# Mutations at the interface of a minibinder with molybdopterin synthase

The starting design is a 66-residue minibinder that lays its helix across the catalytic subunit of an archaeal molybdopterin synthase, with its strands meeting the target alongside. All structures and outcomes here are computed rather than measured, so every effect on binding is a prediction.

Target sequence: MIRVSNEDFNIDVETKALLKNHPEIGGLVNFVGVVRNVGYNKGVEKEAEFIEFECYEQMASKKLEELKNRAIEKFNIIDATLIHRIGTLKVGDNIVLIVVGAKHRKEAFLACEYLIDSLKEEVPIWKKEFSKDGSYWVEQH

Starting design: RVLTVKDFRETGREQIGENRLRIRFTAPSGEVRYADLFVTPSDAPEMIRDIAEHGLDFQLRAAAAQ

Modelled complex:
């Protein structure tokens, strides 16, 4: 399942949904990206306050779907869920969830790492990081 | 005066990597901005332009806030 939304996600709900659809899954891996209390502004570490994420939602969803399908073919996994939040997120908030279901653990780990790395490179999502000193920095994927 | 996407026109495209496309935008003043995209053969030309314009818009809004 692919979702780009301002709504938070529930890891347990999404994990159980993937398992319910695929009883042949023997290995499942979750990755959760969260907002850290620090970020780098032009190479300088600063205490973070919040992050704003933007995307062109239809295109981001299309790119996520293509990425999921490519990972299924490349690693021979059963299925994956990719969810990215948009809007204003605070320290400790969920950003991204990847759930990979596979027959065995090795391809699940490999596909999960591939998916998060490829998501950051390929999906048109932009972020604007705000530091507590009032400065901010923008970063393109 | 703050520039917006409408003040720019596309003035070039360059393949800068296997799946990386750089789109050049130029304002009447001669100011140049770039949007770098991940693209595949299945991407429609309209989609590529829409993503590039969104990236330009984001850059311009970030610059205006500074």
């Amino acid at each position: 399942m692919i979702r780009v939304s301002n709504e938070d996600f529930n890891i347990d709900v999404e994990t159980k949904a993937l398992l319910k659809n695929h009883p042949e899954i023997g290995g499942l891996v979750n990755f959760v990206g969260v907002v850290r209390n620090v970020g780098y502004n032009k190479g300088v570490e600063k205490e973070a306050e919040f992050i704003e994420f933007e995307c062109y939602e239809q295109m981001a969803s299309k790119k996520l779907e293509e990425l999921k399908n490519r990972a299924i073919e490349k690693f021979n996994i059963i299925d994956a869920t990719l969810i990215h939040r948009i809007g204003t997120l605070k320290v400790g908030d969920n950003i991204v969830l990847i759930v990979v279901g596979a027959k065995h653990r090795k391809e699940a780990f490999l596909a999960c790492e591939y998916l998060i790395d490829s998501l950051k490179e390929e999906v048109p999502i932009w972020k604007k990081e705000f530091s507590k000193d009032g400065s901010y920095w923008v970063e393109q994927h | 005066r703050v520039l917006t996407v409408k003040d720019f026109r596309e003035t070039g495209r360059e393949q800068i990597g296997e799946n990386r496309l750089r789109i050049r935008f130029t304002a009447p003043s001669g100011e140049v901005r770039y949007a770098d995209l991940f693209v595949t053969p299945s991407d429609a030309p309209e989609m590529i332009r829409d993503i590039a314009e969104h990236g330009l818009d984001f850059q311009l809004r970030a610059a205006a806030a500074q």

Along the binder's helix, M47, D50, I51 and H54 cover a patch formed by target Y56, M59 and W126. Farther on, binder F58 lies against the target's strands, R61 forms a salt bridge with target E54, and the C-terminus reaches target Y136. Outside the helix, binder D43 pairs with target K63, F38 rests on target E122, and R20 hydrogen-bonds to the backbone of target E121.

Each step mutates the parent sequence, meaning the best design so far, and is compared with it.

## The third strand, adjoining loop and helix

Step 1 introduces D36->W in the binder's third strand, where the aspartate only grazes target Q140. The variant ranks worse than the parent sequence and is dropped. It has no reliable modeled pose, so the contacts cannot explain the loss.

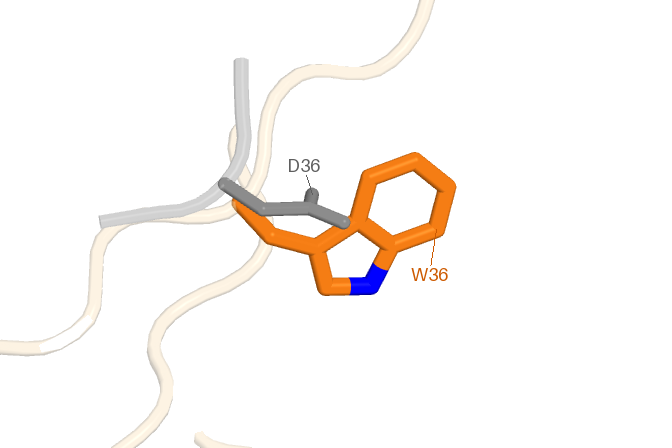
D36->W overlaid on the parent's pose, with the old side chain gray and the new one orange; target residues, otherwise blue, are too distant to appear. In every panel, a dashed line is a polar contact in that particular model; the text follows the consensus of the predictions, so the two can differ.

Step 2 combines D43->N in the loop with G55->N in the helix. D43 forms a salt bridge with target K63 while lying near the like-charged E66, and G55 just reaches target W126. The pair underperforms in silico, and its placement is uncertain. Losing the salt bridge may cost more than relieving the repulsion gains, though the mutations are not separated.

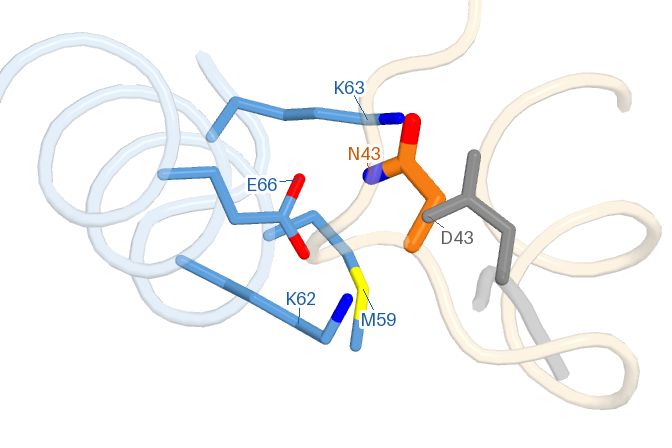
D43->N overlaid on the parent's pose, with target M59, K62, K63 and E66.

In step 3, F38->M replaces the third-strand ring that rests on target E122. The result is a poorer predicted binder, with no trustworthy pose from which to read contacts. Methionine is hydrophobic too, so the flat, rigid shape of the ring may be what matters.

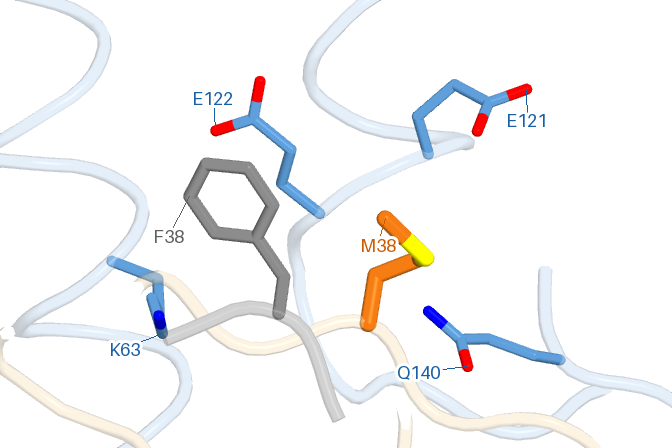
F38->M with target K63, E121, E122 and Q140.

Step 4 makes two helix mutations, M47->Y and A62->Q. M47 lies against target M59 and K62, while the backbone of A62 hydrogen-bonds to target Y136. This variant ranks worse and cannot be placed with confidence. Tyrosine may fit less readily than flexible methionine, but either mutation could be responsible.

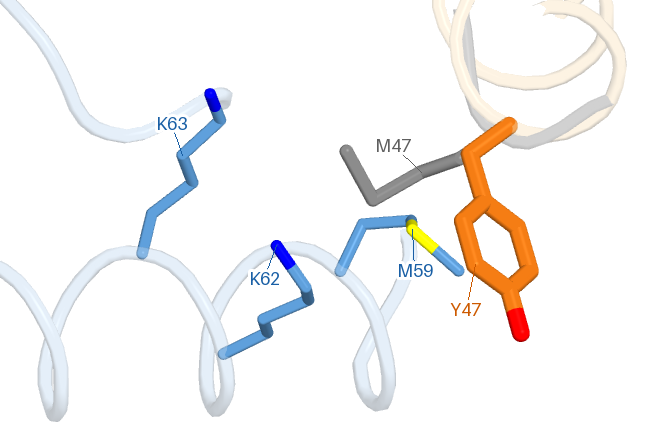
M47->Y overlaid on the parent's pose, with target M59, K62 and K63.

Step 5 returns to the ring on target E122 with F38->K. The mutation underperforms in silico, leaving the starting design as the parent sequence. Lysine could in principle pair with the glutamate, but no dependable pose emerges. As with methionine, loss of aromatic packing is a plausible cause.

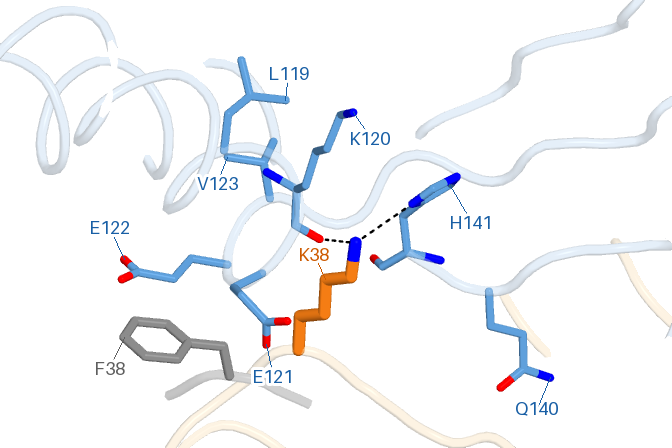
F38->K with target residues L119 through V123, Q140 and H141.

## The helix over target Y56 and W126

Step 6 pairs H54->A with A62->N. Binder H54 sits against target Y56 and W126, and A62 makes its backbone hydrogen bond to target Y136. The variant ranks about level with the parent sequence and is not kept. A54 still touches both rings, while N62 hydrogen-bonds to target K128 and contacts K128 and V138. The histidine appears dispensable, although a loss at one site could mask a gain at the other.

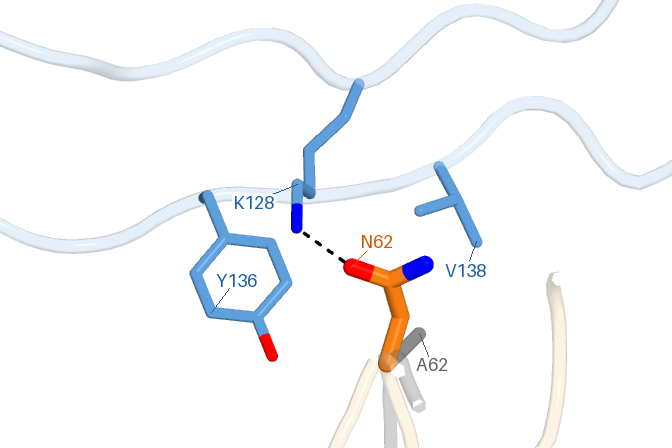
A62->N with target K128, Y136 and V138.

Step 7 changes only the histidine on target Y56 and W126, through H54->R. This design outperforms the parent sequence in silico and replaces it. R54 lies against the same rings, and elsewhere binder M47 gains contact with target Y56, as does F58 with target K128. Arginine's long chain and flat, positively charged end suit aromatic surfaces, which may help seat the helix.

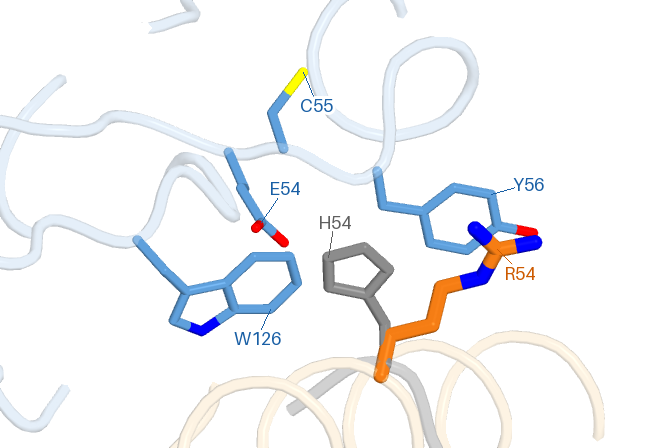
H54->R with target E54, C55, Y56 and W126.

Step 8 mutates neighboring helix positions with D50->T and I51->W. In the parent sequence, D50 touches and hydrogen-bonds to target Y56, and I51 contacts target Y56 and M59. The variant is a far better predicted binder, and both mutations are carried forward with R54.

W51 spans target Y56, M59, K63, P124 and W126, while T50 stays against Y56 without the hydrogen bond. Binder F38 gains contact with target K63, S42 hydrogen-bonds to target K62, and M47 trades target Y56 for Q58. The broad indole probably fills a largely nonpolar hollow that isoleucine only partly occupies, although this step cannot divide the credit between the mutations.

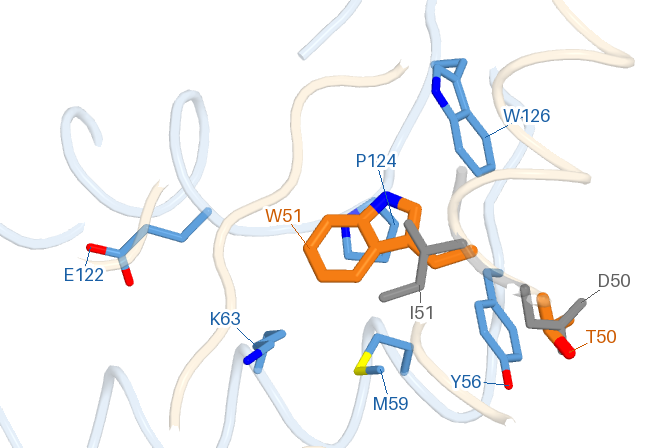
I51->W and D50->T with target Y56, M59, K63, E122, P124 and W126.

## The rim of the interface

Step 9 tests F38->Y. Binder F38 now lies against target K63 and E122 and shares a backbone hydrogen bond with K63. The ranking is essentially unchanged, so phenylalanine stays. Y38 preserves those contacts and adds a hydrogen bond to target R70. The ring seems to be the useful feature, with the added bond perhaps only replacing one to water.

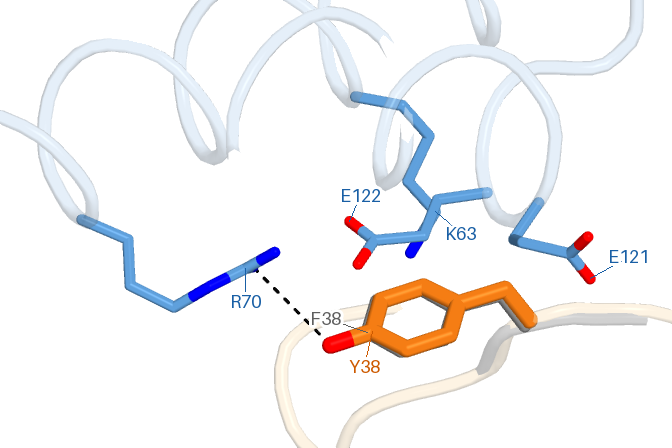
F38->Y with target K63, R70, E121 and E122.

In step 10, T40->N alters a loop residue in marginal contact with target K63 and E66. The variant ranks worse. N40 hydrogen-bonds to target E66, but binder S42 loses its own bond to that residue, and the distant binder Q66 loses its hold on target Y136. The new bond appears to compete with an existing one and may shift the binder.

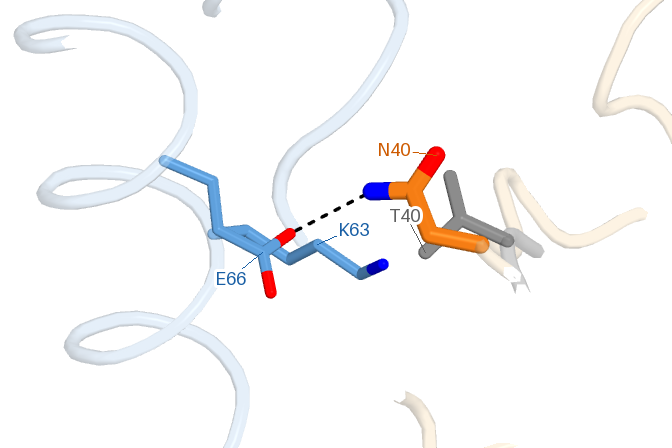
T40->N with target K63 and E66.

Step 11 places A63->R near the end of the helix, where alanine brushes target Y136. It performs about as well as the parent sequence in silico and is not retained. R63 reaches target F130, while binder A65 and Q66 lose their contacts with target Y136. The gain and the losses plausibly cancel.

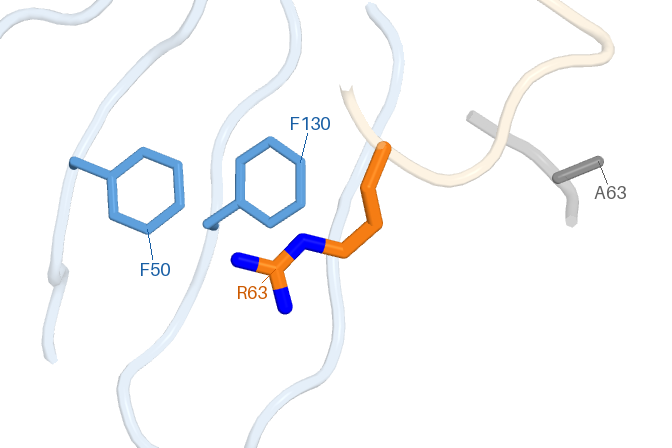
A63->R with target F50 and F130, the parent binder overlaid on the new pose.

Step 12 applies T50->E to the helix residue resting on target Y56. The two designs rank about equally, and threonine remains. E50 keeps the contact and restores a hydrogen bond to Y56. Since an acidic side chain returns without evident cost, removal of the charge is unlikely to explain the gain in step 8.

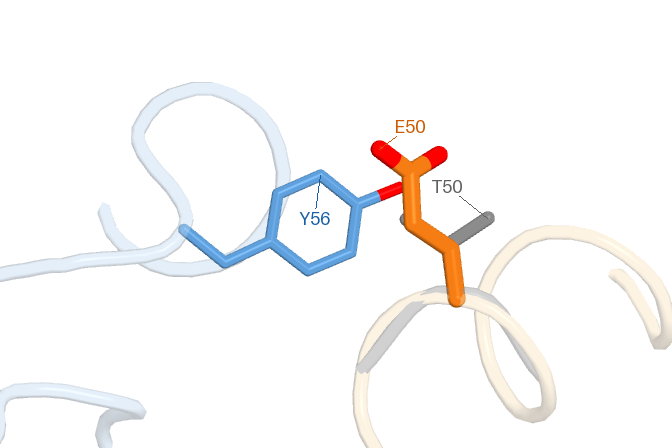
T50->E with target Y56.

## Contacts around target E122 and the target's strands

Step 13 combines F38->K with G55->L. F38 lies against target K63 and E122, with a backbone hydrogen bond to K63, and G55 scarcely meets target W126. This variant is a far poorer predicted binder. K38 only skims target K63, E121 and E122, L55 contacts target W126 and Q140, and binder A62 loses target V138. Removal of the ring is the likely main cause, given step 5, though leucine may contribute.

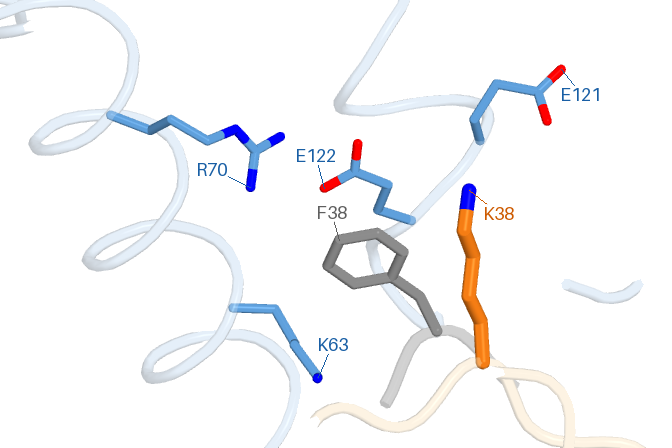
F38->K with target K63, R70, E121 and E122.

In step 14, G55->W alone replaces the glycine at the edge of target W126. The variant ranks about the same and is set aside. W55 now rests against W126, so the site apparently has room for bulk but gains little from it. That tolerance also points toward the partner mutations in steps 2 and 13, without proving asparagine or leucine harmless.

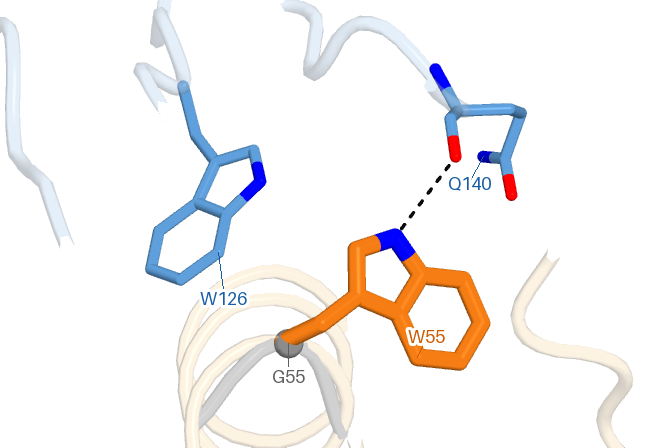
G55->W with target W126 and Q140.

Step 15 joins F38->Y, at the contact with target K63 and E122, to A62->I. A62 touches target V138 and hydrogen-bonds through its backbone to target Y136. The result is a comparable predicted binder, and the parent sequence stands. Y38 again adds a bond to target R70. I62 lies against target K128 and V138, but the backbone bonds from binder positions 62 and 66 to Y136 disappear, suggesting an even exchange.

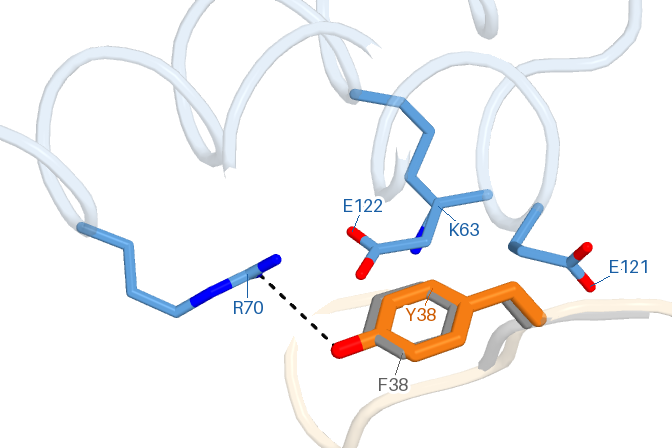
F38->Y in the double mutant, with target K63, R70, E121 and E122.

Step 16 makes the helix mutations R54->K and F58->Y. R54 lies on target Y56 and W126, and F58 contacts target E54, W126, K127, K128 and V138. The variant neither outperforms nor underperforms appreciably in silico and is not adopted. K54 keeps contact with both rings. Y58 still rests on target E54, W126 and V138, exchanging its other packing for a hydrogen bond to the K128 backbone, and binder R61 no longer sits near the like charge of K128. Both mutations conserve side-chain character, which probably explains the tie.

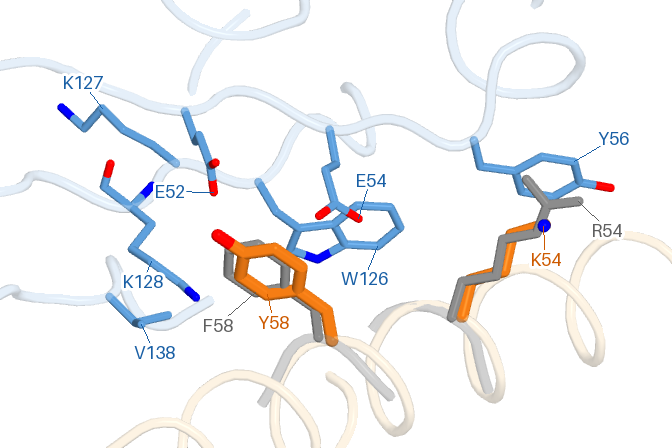
F58->Y and R54->K with target E52, E54, Y56, W126, K127, K128 and V138.

## The interface as a whole

The best design is the one from step 8, carrying D50->T, I51->W and H54->R. It ranks far better than the starting design, and its interface is predicted with confidence.

Final sequence: RVLTVKDFRETGREQIGENRLRIRFTAPSGEVRYADLFVTPSDAPEMIRTWAERGLDFQLRAAAAQ

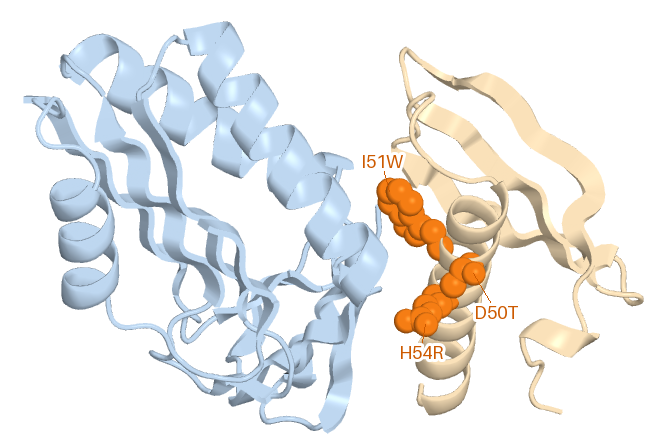
The final complex, with the target pale blue, the binder pale orange and the side chains that differ from the start shown as orange spheres.

The predictions favor a helix that covers target Y56, M59, P124 and W126. Tryptophan at binder position 51, introduced together with T50, spans this patch, and position 50 accepts threonine or glutamate. Position 54 favors a long, positively charged side chain against the target's rings, while an aromatic residue at 58 extends the interface over the target's strands. Lysine and tyrosine, tested together, serve about equally well at those two sites.

Outside the helix, the predictions favor phenylalanine or tyrosine at binder position 38, against target K63 and E122. They also support keeping binder S42 and D43 as polar partners for target K62 and its neighbors, and M47 against target M59, although none of these is mutated alone.

The changes to avoid are methionine or lysine at binder position 38, tryptophan at 36 and asparagine at 40. Added bulk at 55, 62 or 63 brings no predicted gain in the variants tried, and neither do extra hydrogen bonds at the rim.